Designing an antibody Fv against a DNA-binding helix-turn-helix protein

Target: MKTEIDRDLFRHRLYELMVEQNLSQYDLAREMRISVSALNNWFHLNHTPSKSSIKKLCIYFNVDSSYFLKENPD

Starting Fv, with heavy chain (HC) and light chain (LC) each numbered sequentially: VH: EVQLVESGGGLVQPGGSLRLSCAASGFSISSASIHWVRQAPGKGLEWVASIYPSFDYTSYADSVKGRFTISADTSKNTAYLQMNSLRAEDTAVYYCARKKLRISGGKPTIYFDYWGQGTLVTVSS VL: DIQMTQSPSSLSASVGDRVTITCRASQSIRSELAWYQQKPGKAPKLLIYSASNLQSGVPSRFSGSRSGTDFTLTISSLQPEDFATYYCQQLLSFPYTFGQGTKVEIK

Here is the predicted structure of the unmutated complex.
């Protein structure tokens, strides 16, 4: 079954990790090597992050890929 | 030592306003999230609002949206709950709490690890 | 919103009894559930985080488990100091809803 990206869950989970590691949005943009504009789209617009972006975040924060994704209850 | 101390509770008439404070020590609220949870007399716990001060990221329970405003002053290490248009059903002890995230083996876990003692708000004619 | 249905609403038990409290989520919350103990006039105290992990300083007679959307708090041998009200809370997403509470009374 397909894993669905919930934008609200994704944003919430990302904020949790940034708070834990004391990262600003500028810090995260630098670490991810993406523009601040791209980050703004994730937080403030109806943009869904790519699977590649989610993978980079998981590697950076050392969390399982399921952390940002809605699990299939099955 | 991590501590959270609420203040600003009291007796207020319906339609009135109060501002609660949550003074933190032993950690910086700029590196944390602060949450308000209330408990009406003889009732259960109800989450009210949250703030992540570093991101101006806030969320509110539907029961208080438009009437309550959560804010923070990181220079004073203090979070605030501005409560306007108060109603009898807002009568409760108001707690502030810190949420902790812990990552172990790639699995993050979340919980409220420190709570203040609470401050009583009574909304009565 | 994710609703947490807790049962029973109250129970009476004797010292030494095994006590089980359940909490059901209205949708999947994974293991993003905490259990709290609250004594009269006091703030809640964390017992269990992530459904099954015992918080530091909490006696080992407390344990938690998950089966799908059903969560269980167990006290293996009830002690006099365990007289309290117990709450579950989901922490997957806002609003961070609590169960209605279970009041445990010592006979």

All structures and binding outcomes here are computed predictions, not measurements.

1. In CDR-H1, HC S33 grazes target V19. In CDR-H2, HC F55 rests against target Y15, M18 and V19, and HC Y57 against Y15. Is HC S33V+F55W+Y57F likely to make the Fv stickier toward the target?

Prediction: No, likely less sticky. The variant yields no reliable bound structure, and the starting Fv remains the working design. Larger side chains at 33 or 55 may crowd the target helix, but no single substitution can be blamed.

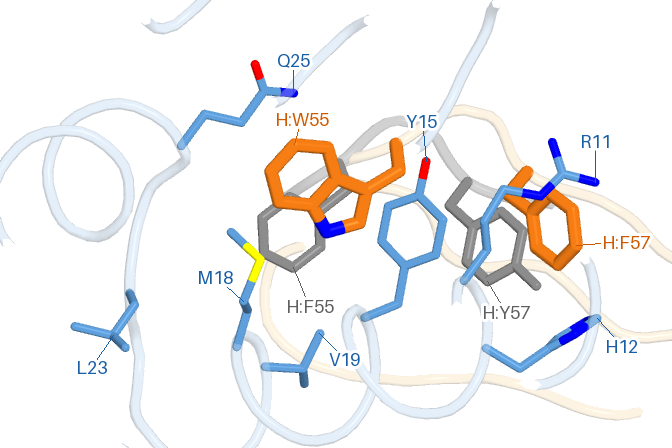
HC F55W and Y57F near target Y15, M18 and V19, with old side chains gray, new ones orange and target residues blue. Here and below, any dashes link polar atoms that lie close in one sampled model; only those that persist from model to model count as bonds in the text.

2. LC Y96, in CDR-L3, hydrogen-bonds to target H12 and E16. Does predicted binding survive LC Y96F intact?

Prediction: Yes, intact. Phenylalanine gives up the hydrogen bonds but lies against H12, which suggests that the ring matters more than the hydroxyl. With no clear gain, the working design keeps tyrosine.

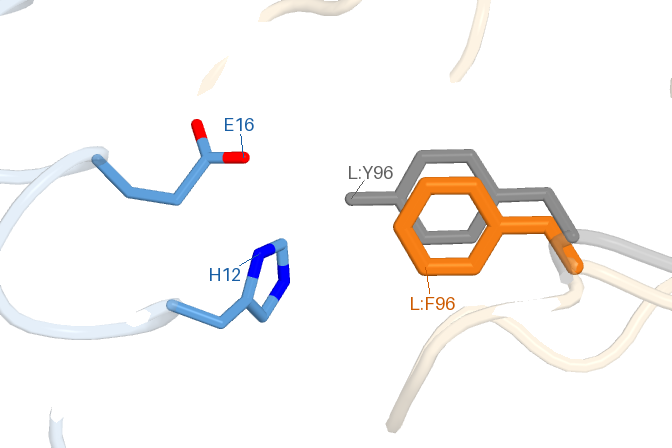
LC Y96F with target H12 and E16.

3. LC F94, in the same loop, leans on target H12. Would swapping the working design for the LC F94N variant improve our hit?

Prediction: No, it's a lateral change, and it is not kept. Asparagine hydrogen-bonds to H12, apparently a fair exchange for ring packing, since histidine suits either kind of partner. Other contacts shuffle: LC S28 gains a hydrogen bond to target E71, while LC Y96 loses its bond to target E16.

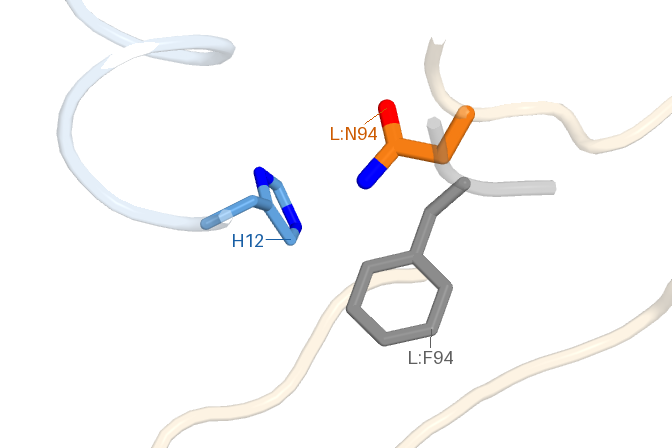
LC F94N beside target H12.

4. HC I103, in CDR-H3, sits against target V63. Is HC I103M a neutral change as far as binding goes?

Prediction: Yes, neutral. Methionine only brushes target L17, F61, N62 and V63, and HC L101 loses its packing with L17. This spot seems to tolerate a longer, more flexible side chain without rewarding it, and isoleucine stays.

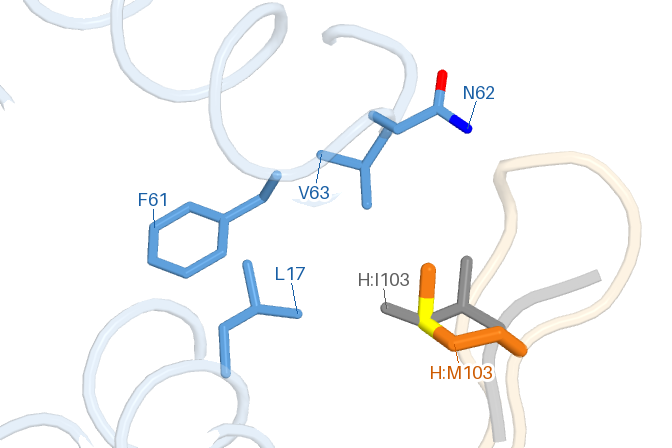
HC I103M among target L17, F61, N62 and V63.

5. Further along CDR-H3, HC I110 lies against target E16. Does HC I110Y reduce binding to the target?

Prediction: No, binding holds. Tyrosine hydrogen-bonds to target R13 and Y67 and packs against R13 and E16. However, HC P108 loses contact with target V63, and LC Y96 loses its bond to E16. Gains and losses may cancel, and the working design is unchanged.

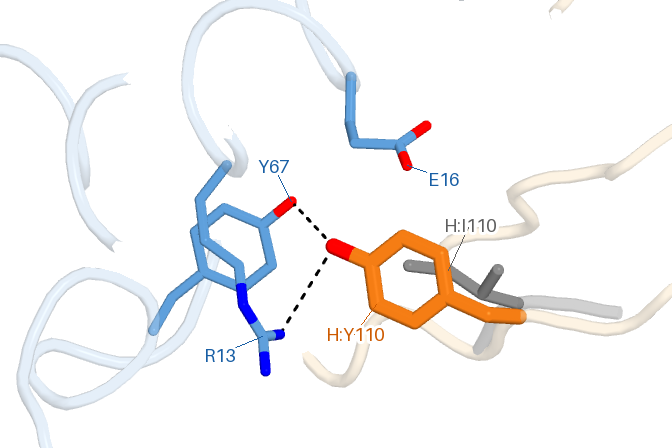
HC I110Y with target R13, E16 and Y67.

6. HC L101, also in CDR-H3, nestles against target E16, L17 and E20. Is HC L101V likely to make the Fv stickier?

Prediction: No, likely less sticky, so leucine stays. No convincing complex emerges. Valine is shorter and branches next to the backbone, so it probably cannot reach the surface that leucine covers.

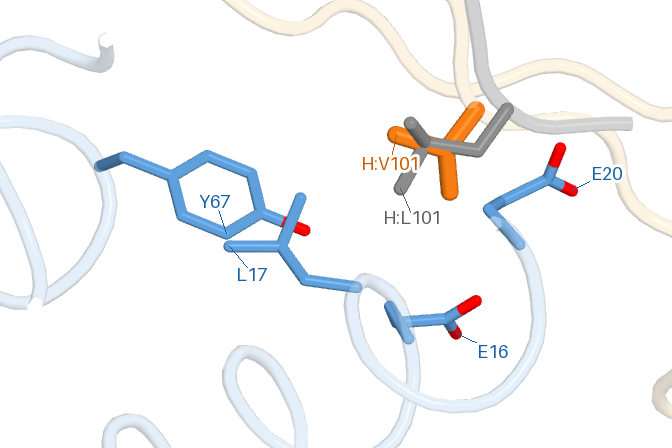
HC L101V near target E16, L17, E20 and Y67.

7. HC Y57 sets its ring against target Y15. Does predicted binding survive HC Y57I intact?

Prediction: No, it weakens, and the substitution is dropped. The model cannot place this variant with confidence. Isoleucine is hydrophobic but lacks a flat aromatic face, which may be what Y15 needs from this position.

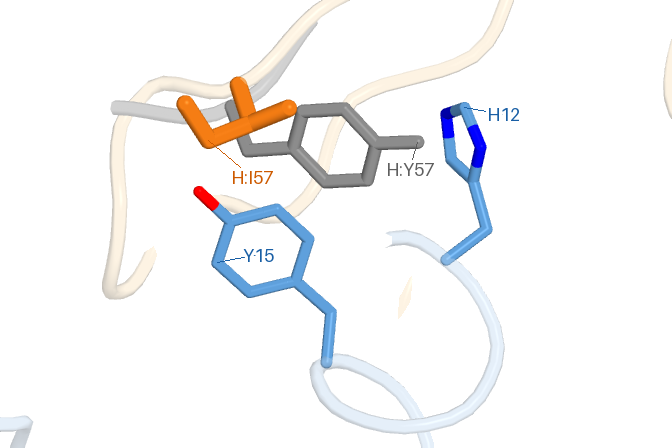
HC Y57I near target H12 and Y15.

8. LC L92, in CDR-L3, makes only glancing contact with target L9, H12 and R13. Would swapping the working design for the LC L92F variant improve our hit?

Prediction: Yes, an improvement, and it becomes the working design. Phenylalanine packs against L9 and R13, probably filling space that leucine left open. HC I103 also gains packing with target L17 and LC Y96 with H12, while HC P108 loses it with target V63 and HC I110 with target E16.

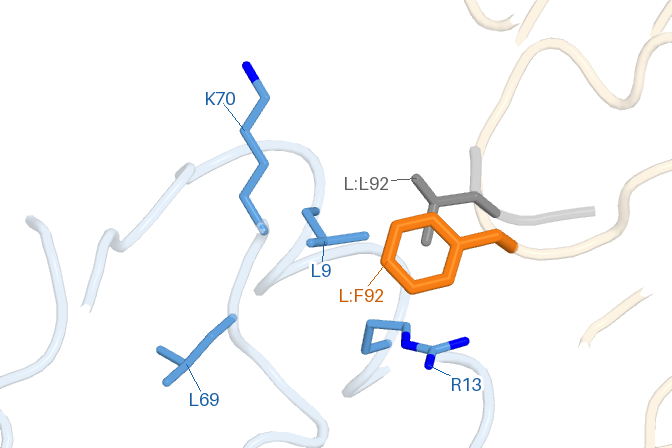
LC L92F among target L9, R13, L69 and K70.

9. HC F55 covers a hydrophobic patch formed by target Y15, M18 and V19. Is HC F55A a neutral change as far as binding goes?

Prediction: No, it's strongly detrimental, and phenylalanine stays. No dependable binding arrangement is found. A methyl group would leave most of the patch uncovered, suggesting that this ring anchors the interface.

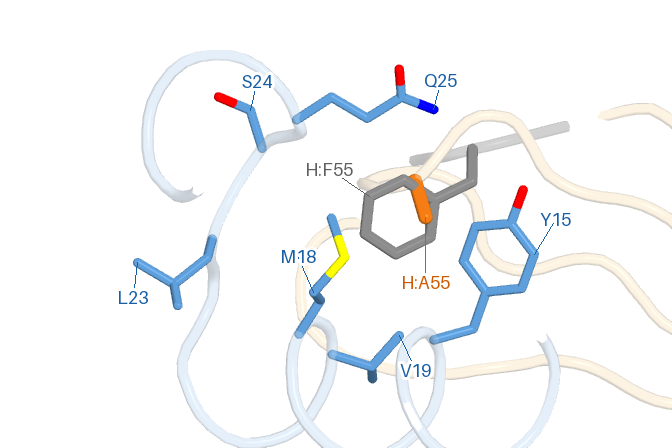
HC F55A near target Y15, M18 and V19.

10. LC E32, in CDR-L1, forms a salt bridge with target R13. Does LC E32D reduce binding to the target?

Prediction: Yes, it reduces it, so glutamate stays. Aspartate still pairs with R13, and HC K100 even gains a salt bridge to target E20, so the contacts do not explain the decline. The shorter side chain may meet R13 with poorer geometry.

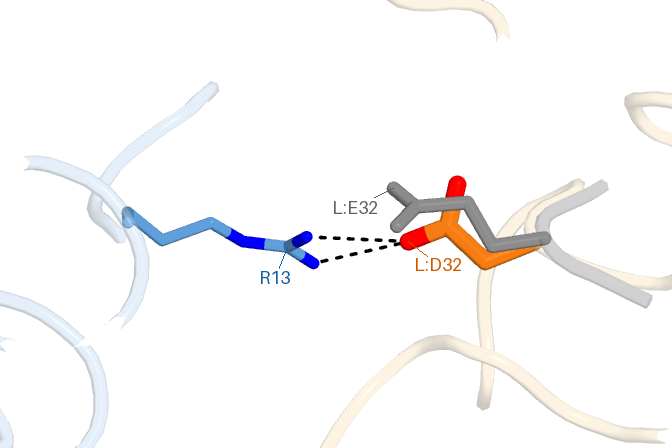
LC E32D beside target R13.

11. LC R30, in CDR-L1, sits near the like charge of target R13, hydrogen-bonds to the backbone of target S66 and L69, and packs against S66. Is LC R30L likely to make the Fv stickier?

Prediction: No, likely far less sticky, and the working design keeps arginine. The variant has no trustworthy docked structure. Leucine removes the like charge, but its side chain cannot donate hydrogen bonds, and those bonds probably outweigh any repulsion.

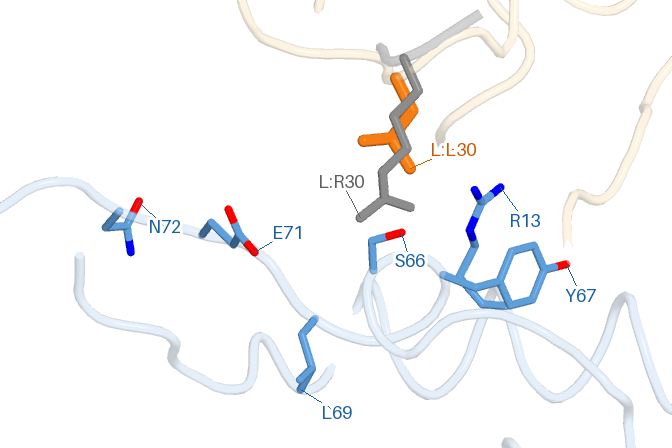
LC R30L near target R13, S66 and L69.

12. In the working design, HC I110 now just skims target R13. Does predicted binding survive HC I110E intact?

Prediction: Yes, and it improves, so E110 joins LC F92 in the working design. Glutamate forms a salt bridge with R13, which appears to outweigh both the nearby negative charge of target E16 and the lost packing of LC Y96 with target H12. Tyrosine reached R13 without benefit in round 5, so charge may be the key, although that round preceded LC L92F.

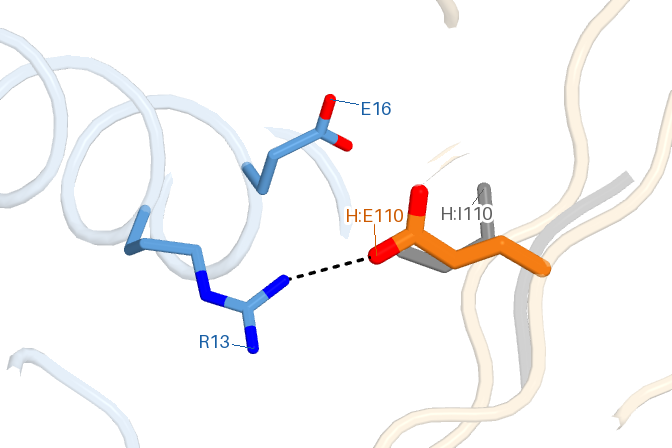
HC I110E with target R13 and E16.

13. HC I103 contacts target L17 and V63, LC F92 contacts target L9 and R13, and LC F94 contacts target H12. Would swapping the working design for the HC I103K + LC F92W+F94Y variant improve our hit?

Prediction: No, a setback, and none of these is kept. Lysine stays against V63 and hydrogen-bonds to the backbone of target F61. Tryptophan keeps the old packing, reaches target K70 and adds a backbone hydrogen bond to R13, while tyrosine stays against H12. Yet salt bridges disappear between HC K107 and target D64 and between LC E32 and R13. Those losses may explain the result, though they cannot be traced to one substitution.

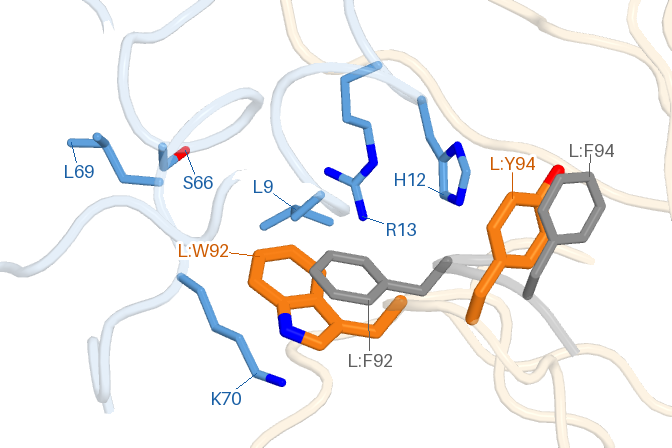
LC F92W and F94Y with target L9, H12, R13 and K70.

14. HC Y57 now hydrogen-bonds to target H12 and packs against H12 and Y15. HC K99, in CDR-H3, forms a salt bridge with target E16, and LC Y96 hydrogen-bonds to H12 and E16. Is HC Y57F+K99L + LC Y96F a neutral change as far as binding goes?

Prediction: No, it's beneficial, and all three enter the working design. The Fv shifts on the target. HC F57 lies against target R11, Y15 and F43, HC L99 against H12 and E16, and LC F96 against H12. New hydrogen bonds link HC S33 to E16, HC Y52 to H12 in place of E16, and the HC A32 backbone to Y15. Shedding polar groups may allow a closer fit, but the credit belongs to the set: LC Y96F alone was neutral earlier, and HC Y57F was part of the weaker round 1 variant.

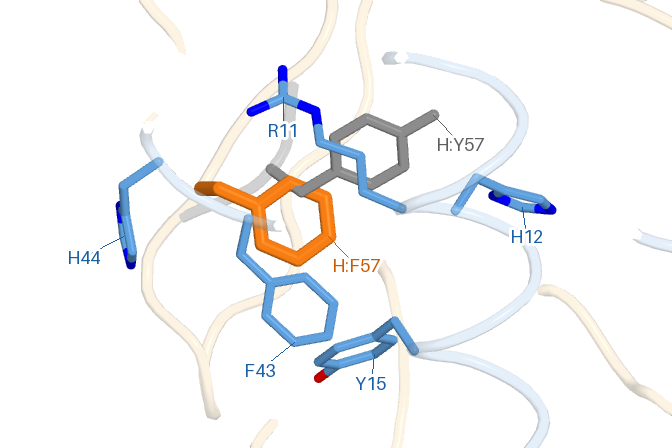
HC Y57F near target R11, H12, Y15 and F43, with the old binder laid onto the new pose.

15. HC S33 now touches target Y15 and hydrogen-bonds to target E16. Does HC S33E reduce binding to the target?

Prediction: Yes, it reduces it sharply, and serine stays. No credible complex is obtained. Glutamate would bring extra bulk and a negative charge up against E16, and either could disrupt the fit.

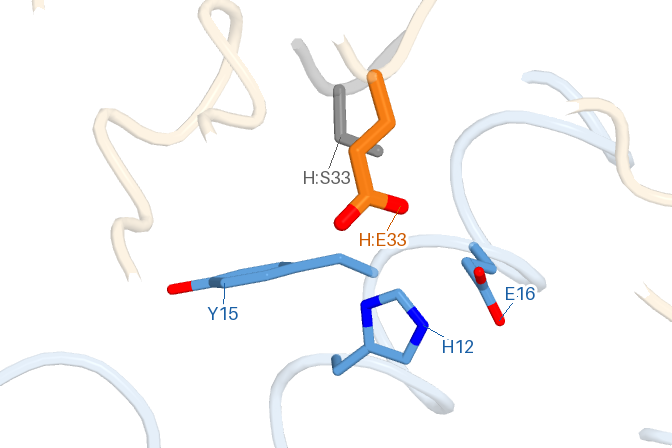
HC S33E near target H12, Y15 and E16.

The best design overall is the one from round 14, carrying HC Y57F+K99L+I110E + LC L92F+Y96F. It is predicted to bind far better than the starting Fv, with moderate confidence in the modelled interface.

Final Fv: VH: EVQLVESGGGLVQPGGSLRLSCAASGFSISSASIHWVRQAPGKGLEWVASIYPSFDFTSYADSVKGRFTISADTSKNTAYLQMNSLRAEDTAVYYCARLKLRISGGKPTEYFDYWGQGTLVTVSS VL: DIQMTQSPSSLSASVGDRVTITCRASQSIRSELAWYQQKPGKAPKLLIYSASNLQSGVPSRFSGSRSGTDFTLTISSLQPEDFATYYCQQLFSFPFTFGQGTKVEIK

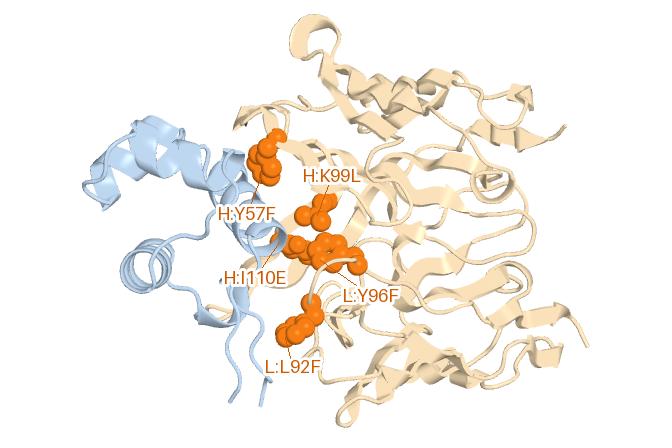
The whole final complex, with the target pale blue, the binder pale orange and side chains that differ from the start as orange spheres.

What does this target want from a binder? The predictions favor covering the helical face that bears target H12, R13, Y15 and E16. They favor aromatic rings at HC 55 and 57 around Y15, leucine's reach at HC 101, and a small side chain at HC 33 that can hydrogen-bond to E16. Near R13, they favor glutamate at HC 110 and LC 32 and phenylalanine at LC 92, although only that residue's backbone is seen engaging R13 in the final model. Arginine is preferred at LC 30, donating a hydrogen bond to target S66, and the HC K107 salt bridge to target D64 looks worth preserving.

Nonpolar side chains at HC 57, HC 99 and LC 96 are favored as a group, while HC 103 and LC 94 each tolerate the one alternative tried alone. The predictions argue against removing the ring at HC 55 or 57, shortening HC L101 or LC E32, making LC 30 hydrophobic, and placing glutamate at HC 33.